Let me start with the surface the binder covers. One side is a helix, running from D45 past V48, I49, T52 and L53 to A55 and V56, and much of what it shows is greasy. Beside it lie strands and loops: F33 through E40, with Y35 and R36 on the way, then Y82 and E84, then S112 to D117. That stretch mixes rings, charges and exposed backbone. The target is a nuclear transport factor 2 family protein, and the binder is an antibody Fv with a heavy chain (HC) and a light chain (LC). Every structure and every binding effect I describe was computed; none was measured at the bench. Numbering simply counts along each chain as shown.

The target's sequence: MTKAEAYVDAWRLGYKGDFFLVDQIYHVDYKSFDYRTGIEANLEDDKVITSTLNAVMTIGHFQIIYESEEFLCIECFVKRNYTEISGSEPDYAVRITAVHYQDGKIIAQKTSTNPLDFDPSEYFEWNWEDYE

The starting binder, our first incumbent: VH: DVQLQESGPSLVKPSQTLSLTCSVTGDSITFGEWSWIRKFPGNRLEYMGFVDSSDEIKYNPSLKSRISITRDTSKNQYYLDLNSVTTEDTATYYCANSSLHYWGQGTLVTVSA VL: DIVLTQSPATLSVTPGNSVSLSCRASQSVYSFLHWYQQKSHESPRLLIKYASLRDSGIPSRFSGSGSGTDFTLSINSVETEDFGMYFCQQDLYNPYTFGGGTKLEIK

Predicted complex (target, then binder):
């Protein structure tokens, strides 16, 4: 199993509230950093944030940019779900995460999120329904 | 470490435009959302709006006819213009980053004849 | 606009005792609810984000709970430095809104 496969398998369950696989791939000293907000967080913080966002977002396709022995760069596409509470139309974004490994465990992640003016599922030919 | 500092006049006459500058150090304003918030007498806080990297601007609808938020990335500064002020615009004005984690010190602006 | 109603407006407490501050939203904001402290002559300070997540450097005596419309900030064993104003804020709907605040003061 590649690092990318393990990451995606873990977070597909994690986005549904099951963090069993997430807990197995992270280093005890793990910290995340978000370049948009400047916020540093630990894994438990990331779980709370993920659970909050899941109520209003769909996490779509993951795409591997680069993978090596101690590094993974992965992007995923996000759709803010259309609801009466969240407004009238979905918003799209791409999230790029640089993942650093130490002793086979994730020790750090750095994330950049860019808004998109287009539906990435149409451009890259996949379906949001497959990830809902 | 990120620091924000408001600057501008402390006294503005009614019907004039209130103009403030936020100077940012320790981070680039090229990315992220850069906000203005004000605190009225009596401790009421109001979120005014932000400017972001796409130059997308989201204003509080109650202010949209009078407010403009702009930026100059070469100076690492962003700006608030509030037109046609009245005494009800008297408040302490704060700039803040998108997470509202870093705030400026605040500047009191009094609107008085 | 989403109205955030904070209660009580003023809360008097002897240092060492614990308190809870309430914030109620006029409609569900899920967990997009944040808590701030503001002491006299200072800028607001972020305490709790996403209802329950302490911001970096915030003492563990501060905790947050709730989701949807009903939220609580708890301060266990209040210290003299904790006196001041506390605000809740939502950022799910435009415009972002703040509660009217709770003043925490010495009894």
């Amino acid at each position: 199993m590649t690092k990318a496969e393990a990451y995606v398998d873990a977070w597909r369950l994690g986005y549904k509230g099951d963090f069993f696989l997430v807990d197995q791939i992270y280093h005890v000293d793990y910290k995340s950093f978000d370049y948009r907000t400047g916020i540093e967080a630990n894994l438990e913080d990331d779980k709370v944030i993920t659970s909050t966002l899941n109520a209003v977002m769909t996490i779509g396709h993951f795409q591997i940019i680069y993978e090596s022995e101690e590094f993974l760069c992965i992007e995923c596409f996000v759709k803010r779900n259309y609801t009466e509470i969240s407004g009238s139309e979905p918003d799209y974004a791409v999230r790029i995460t640089a993942v650093h490994y130490q002793d086979g465990k994730i020790i750090a992640q750095k994330t950049s999120t860019n808004p998109l003016d287009f539906d990435p599922s149409e451009y890259f030919e996949w379906n949001w329904e497959d990830y809902e | 470490d990120v620091q924000l500092q408001e600057s501008g006049p402390s006294l503005v006459k009614p019907s004039q435009t209130l103009s403030l500058t936020c100077s940012v150090t320790g981070d680039s304003i090229t990315f992220g959302e850069w906000s203005w918030i004000r605190k009225f007498p009596g401790n009421r806080l109001e979120y005014m709006g932000f400017v972001d990297s796409s130059d997308e601007i989201k204003y509080n609808p109650s202010l949209k006819s009078r407010i403009s938020i702009t930026r100059d990335t070469s100076k690492n500064q962003y700006y608030l213009d509030l037109n046609s002020v009245t005494t009800e615009d008297t408040a302490t004005y704060y700039c803040a980053n998108s997470s509202l984690h870093y705030w400026g010190q605040g500047t009191l602006v009094t609107v008085s004849a | 606009d989403i109205v955030l109603t904070q209660s009580p407006a003023t809360l008097s407490v002897t240092p060492g005792n614990s308190v809870s501050l309430s914030c109620r939203a006029s409609q569900s904001v899920y967990s997009f609810l944040h808590w701030y402290q503001q002491k006299s002559h200072e800028s607001p300070r972020l305490l709790i984000k996403y209802a329950s997540l302490r911001d970096s450097g915030i003492p563990s005596r501060f905790s947050g709970s709730g989701s949807g419309t009903d939220f609580t900030l708890s301060i266990n064993s209040v210290e003299t430095e904790d006196f001041g104003m506390y605000f809740c804020q939502q950022d799910l709907y435009n415009p972002y809104t703040f509660g009217g605040g709770t003043k925490l003061e010495i009894k």

The first mutant carried one swap in the first light-chain loop, CDR-L1: LC S31G. The starting complex had no reliably modelled pose, so we couldn't say what S31 touched. Predicted affinity increased by a large margin, and G31 was carried forward. In the new model G31 only brushed target T52. With no dependable "before" picture, the contacts don't explain the gain.

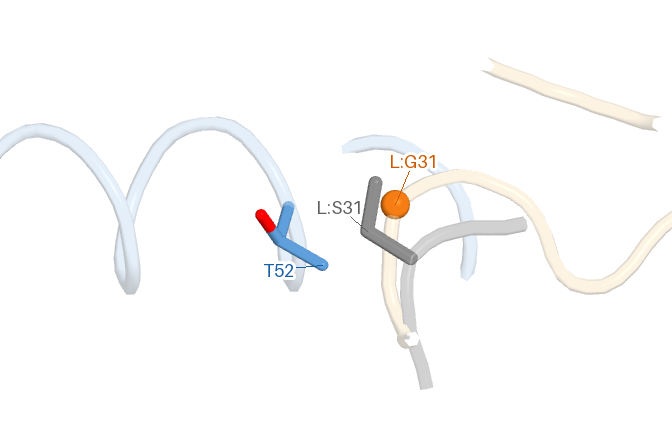
LC S31G beside target T52, with the old side chain in gray, the new residue in orange and the target in blue. Throughout, dashed lines are the polar contacts of just the one model drawn; the discussion ignores those that don't recur across predictions.

Next came HC G32D, in CDR-H1. G32 lightly touched target Y35, R36, T37 and G38. Predicted binding was weaker, so the incumbent stayed. D32 rested against T37, but the whole pose shifted, and HC S98 lost its side-chain hydrogen bond to the backbone of T37. Perhaps there was little room for a side chain where glycine had none.

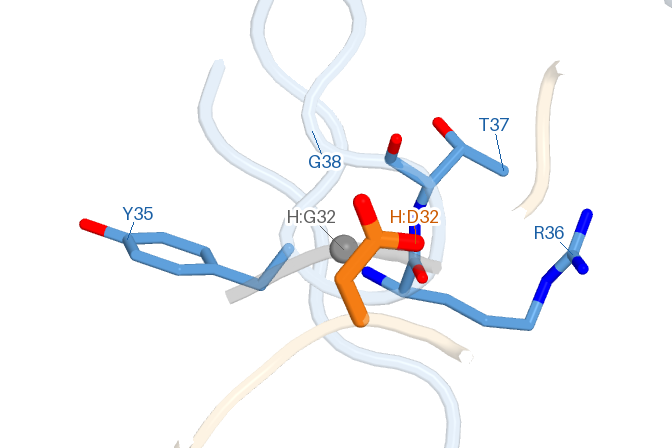
HC G32D near target Y35, R36, T37 and G38.

The next mutant had two light-chain swaps: Y50V in CDR-L2 and Y93K in CDR-L3. Y50 lay against V48, I49 and T52 on the helix; Y93 sat on I85. Together they were expected to reduce affinity, and neither was kept. V50 kept only slight contact with V48 and T52. K93 moved against E84, and LC L92 picked up Y82. The smaller side chain at 50 probably gave up useful surface, though the pair can't be separated.

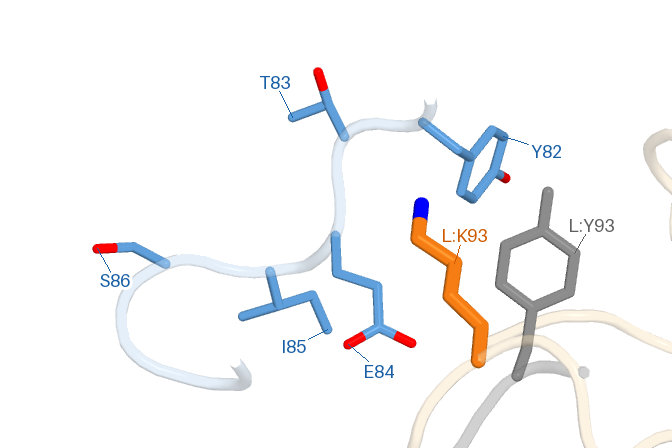
LC Y93K near target Y82, E84 and I85.

Then HC S98Q, in CDR-H3, was combined with LC Y30W, in CDR-L1. The S98 side chain hydrogen-bonded to the backbone of T37. Y30 covered A55 and V56 and hydrogen-bonded to E84. The modelled interaction got much weaker, and the incumbent held. Q98 just grazed R36 and T37. W30 still covered A55 and V56 and added Y82, but the bond to E84 was gone and the pose had moved. Lost polar contacts may have mattered; the pair doesn't tell us which swap did the damage.

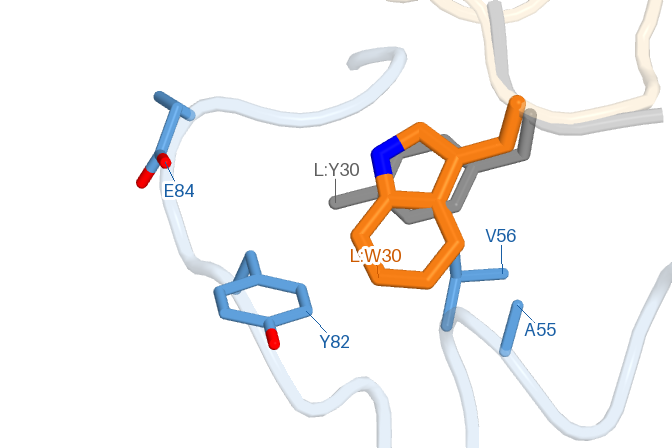
LC Y30W near target A55, V56, Y82 and E84.

Two more light-chain swaps followed, F32L in CDR-L1 and Y50R in CDR-L2. F32 nestled against T52, L53 and V56, while Y50 covered V48, I49 and T52. Predicted affinity decreased sharply, and both swaps were dropped. The model no longer settled on a dependable pose, so there were no new contacts to read. My inference is that the helix lost two aromatic partners at once, and gained a charge facing mostly greasy residues.

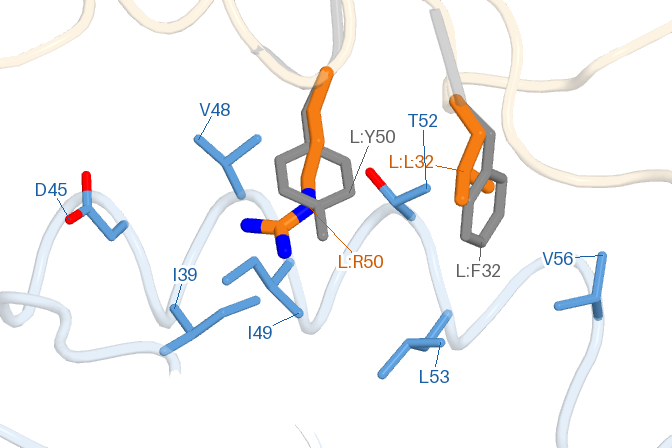
LC F32L and Y50R, laid onto the earlier design's pose, near target V48, I49, T52, L53 and V56.

LC L92Y, in CDR-L3, was tried alone. L92 sat against I85. Predicted binding was far weaker, and leucine stayed. Again the pose was unreliable, so the contacts can't say why. Tyrosine is bulkier and more polar than leucine, and either difference might have been unwelcome.

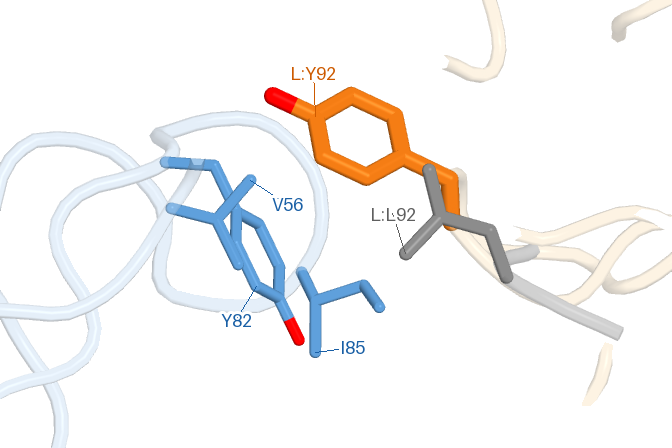
LC L92Y near target V56, Y82 and I85.

HC S98I returned to CDR-H3, where the S98 side chain hydrogen-bonded to the backbone of T37. Predicted affinity was essentially unchanged, so the incumbent kept its serine. I98 made no lasting contact with the target. That suggests the serine's hydrogen bond was worth little in this setting.

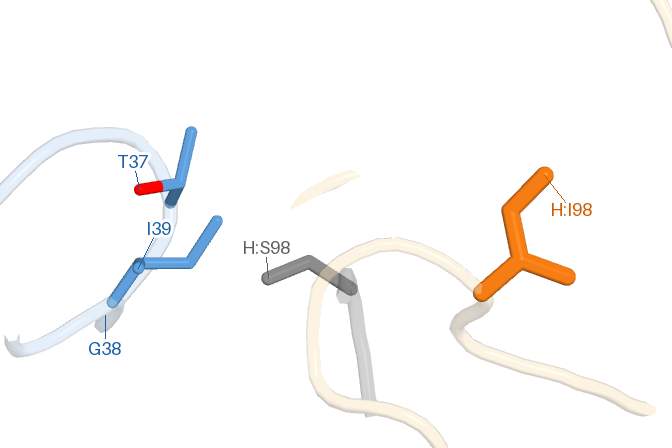
HC S98I near target T37, G38 and I39.

The next mutant paired LC F32R with LC L53V. F32 was tucked against T52, L53 and V56; L53, in CDR-L2, touched D45 and V48. This pair was expected to reduce affinity severely, and it went no further. R32 merely skimmed T52 and L53, and V53 kept V48 but not D45. Putting a charge in place of a ring beside greasy L53 and V56 is a plausible cause, though V53 may have contributed.

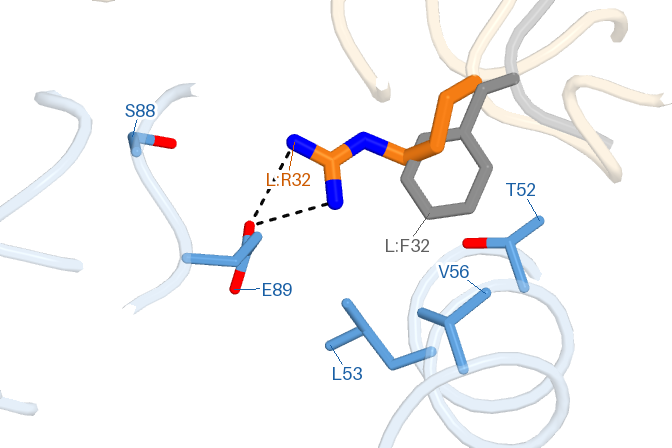
LC F32R near target T52, L53 and V56.

LC Y30W came back, this time with LC Y93R. Y30 covered A55 and V56 and hydrogen-bonded to E84; Y93 sat on I85. The modelled interaction got weaker, and the incumbent stood. W30 again reached A55, V56 and Y82 without the bond to E84, while R93 lay against E84. Opposite charges near each other evidently didn't make up the difference, whichever swap caused it.

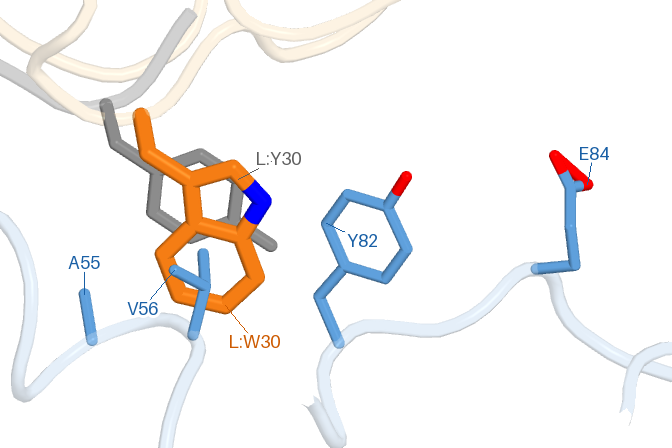
LC Y30W near target A55, V56, Y82 and E84.

LC Y30L tested that position on its own, with the same tyrosine contacts at stake: A55, V56 and the hydrogen bond to E84. Predicted affinity decreased, and Y30 remained. L30 had only a faint touch on V56. Leucine offers neither the ring nor the hydroxyl, and losing both is the likely reason.

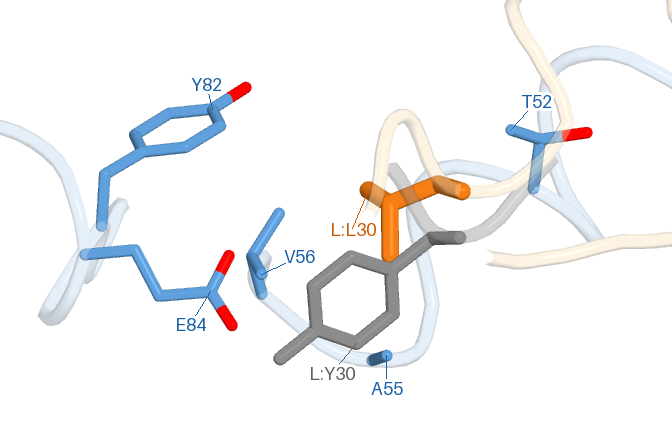
LC Y30L near target A55, V56, Y82 and E84.

Next, HC E56R in CDR-H2 was joined to LC Y93S. E56 had no lasting contact; Y93 sat on I85. Predicted binding was stronger, and both swaps entered the incumbent. R56 hydrogen-bonded to N114 and lay against P115. S93 still touched I85, while LC Y30 let go of A55. The new contacts at 56 are the likelier source of the gain, but S93 was never tested separately.

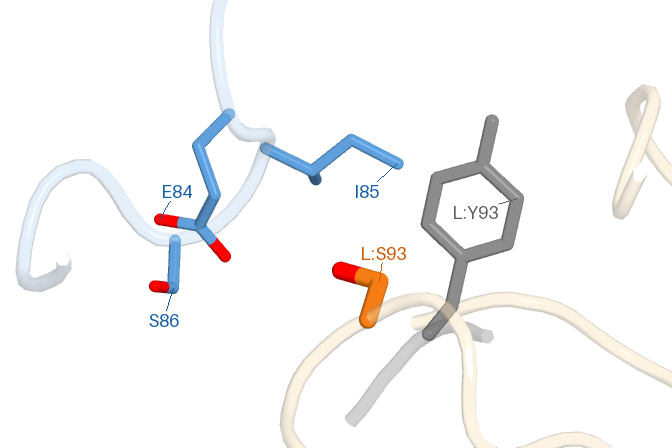
LC Y93S near target E84 and I85.

Two heavy-chain swaps came next: F31M in CDR-H1 and N97W in CDR-H3. F31 lay on Y35, and N97 had no lasting contact. The pair was expected to enhance affinity, and both swaps were carried forward. M31 stayed on Y35. W97 covered F33, Y35, T37 and G38, and its side chain hydrogen-bonded to the backbone of Y35 and R36. The pose shifted as well: HC S53 gained a hydrogen bond to N114, HC S54 reached P115 and LC Y30 regained A55. In exchange, HC K58 lost its salt bridge with E89, HC G32 its backbone pairing with Y35, and HC S98 its bond to T37. The large aromatic W97 probably drove the gain, though M31 came with it.

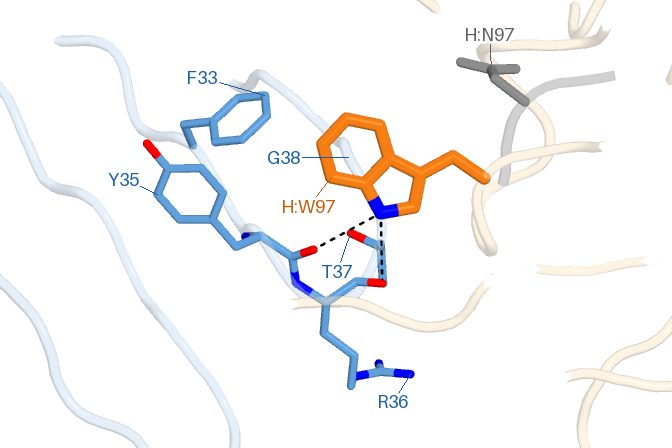
HC N97W near target F33, Y35, R36, T37 and G38.

HC S99G followed, also in CDR-H3. S99 paired backbone to backbone with T37, and its side chain hydrogen-bonded to the T37 backbone and touched T37 and I39. Predicted affinity increased, and G99 joined the incumbent. Only the backbone pairing with T37 remained. Fewer contacts, yet a better prediction: the contacts alone don't explain it.

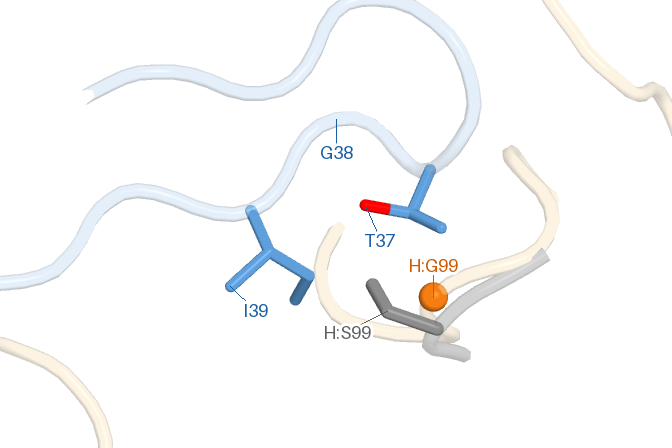
HC S99G near target T37, G38 and I39.

HC G32Q revisited CDR-H1, where G32 now brushed Y35 and R36. The modelled interaction got far weaker, and glycine stayed. Q32 actually made many contacts: it paired with Y35 through its backbone, and its side chain hydrogen-bonded to S112 and to the backbone of R36 and T113. HC T30 also reached Y35. But HC M31 lost Y35, HC E33 lost its backbone pairing with R36, and HC S53 lost N114. As with D32, the added bulk may have disturbed its neighbors.

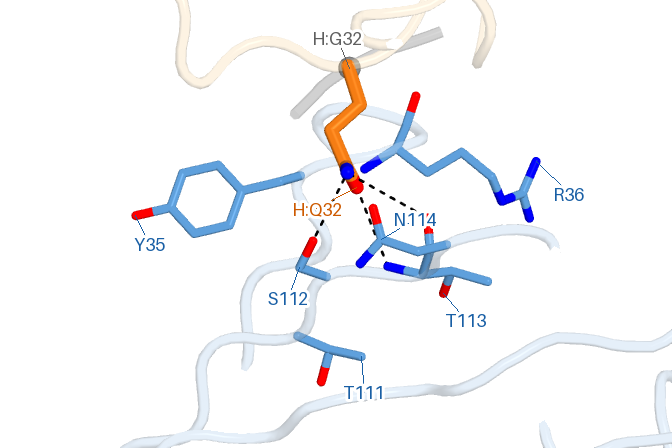
HC G32Q near target Y35, R36, S112 and T113.

HC D52S, in CDR-H2, replaced an aspartate that only grazed P115. Predicted binding was much weaker, and D52 was kept. S52 had no lasting contact of its own. Around it, HC S53 lost N114, HC S54 lost P115, and HC W97 lost its hydrogen bond to the R36 backbone. D52 may therefore matter indirectly, by supporting its neighbors.

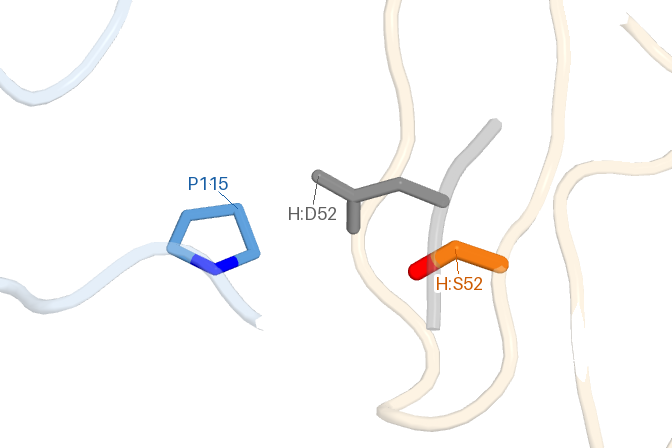
HC D52S near target P115.

LC L53I was a conservative swap in CDR-L2, where L53 touched D45, V48 and I49. Predicted affinity held level, so leucine stayed by default. I53 touched the same three residues, as its matching size and greasiness would suggest.

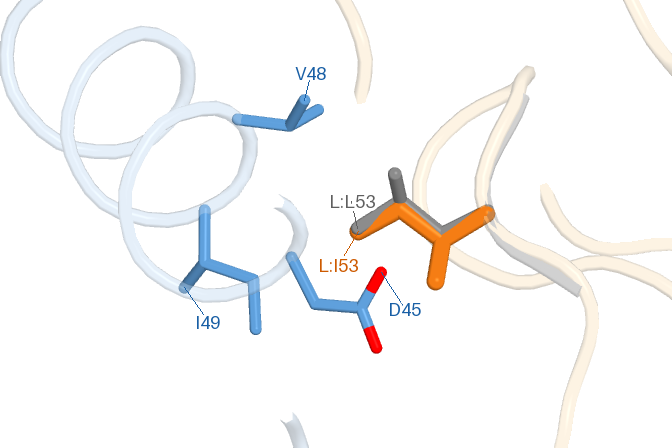
LC L53I near target D45, V48 and I49.

HC D52L and HC S53V were then made together. D52 grazed P115, and S53 hydrogen-bonded to N114. The pair was expected to reduce affinity drastically, and neither swap was kept. L52 did settle on P115, but V53 only skimmed N114 and can't replace serine's hydrogen bond. HC S54 lost P115, and HC W97 lost F33 and Y35. Greasy side chains seem a poor trade for polar ones here, though the blame can't be divided.

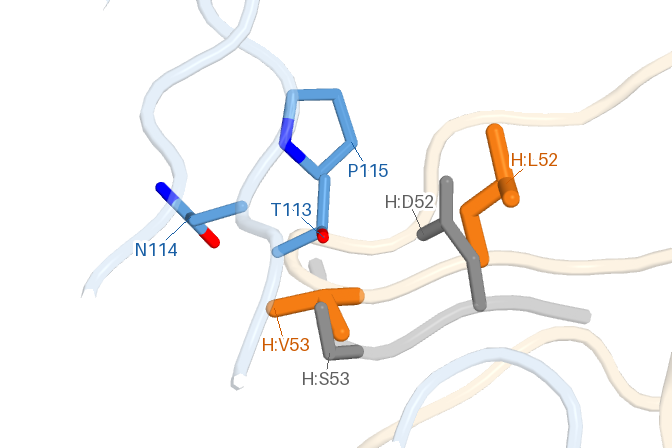
HC D52L and S53V near target T113, N114 and P115.

That ended the series, and the overall best was the incumbent from S99G. It carried LC S31G and Y93S with HC F31M, E56R, N97W and S99G, and its predicted affinity was far above the start's, this time with a confidently modelled interface.

The final binder: VH: DVQLQESGPSLVKPSQTLSLTCSVTGDSITMGEWSWIRKFPGNRLEYMGFVDSSDRIKYNPSLKSRISITRDTSKNQYYLDLNSVTTEDTATYYCAWSGLHYWGQGTLVTVSA VL: DIVLTQSPATLSVTPGNSVSLSCRASQSVYGFLHWYQQKSHESPRLLIKYASLRDSGIPSRFSGSGSGTDFTLSINSVETEDFGMYFCQQDLSNPYTFGGGTKLEIK

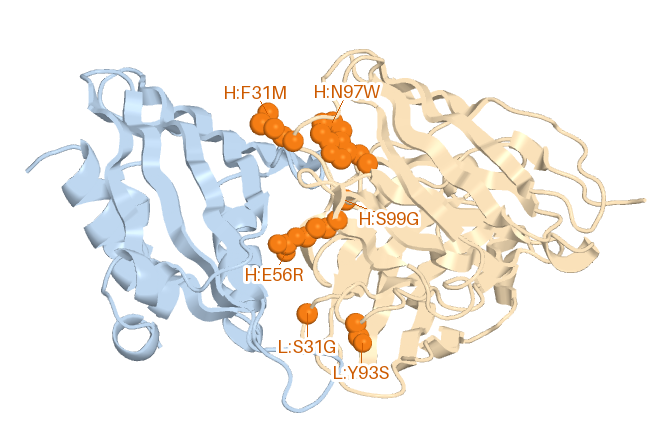
The whole final complex, with the target in pale blue, the binder in pale orange and the side chains that differ from the start as orange spheres.

So what does this target want from a binder? On the helix, the predictions favor greasy and aromatic light-chain residues: Y30 over A55 and V56, F32 against T52, L53 and V56, and Y50 on I49 and T52. Replacing Y30 with leucine alone cost predicted affinity; the evidence at 32 and 50 comes only from paired swaps. Position 53 accepted leucine or isoleucine, and 92 favored leucine over tyrosine.

On the strands and loops, they favor a large aromatic at HC 97, hydrogen-bonding to the backbone of Y35 and R36, and probably arginine at HC 56 beside P115, though each arrived with a partner. They favor glycine at HC 32 and 99, and aspartate at HC 52. HC S53, bonded to N114, looks worth keeping, and so does HC E33, in a salt bridge with R36, though E33 was never varied. HC 98 seemed to matter little when isoleucine was tried.

What to avoid, on these predictions, is added bulk at HC 32, loss of the charge at HC 52, and, more tentatively, arginine facing the greasy helix. And a new contact isn't a gain in itself: Q32 made plenty, and its neighbors lost theirs.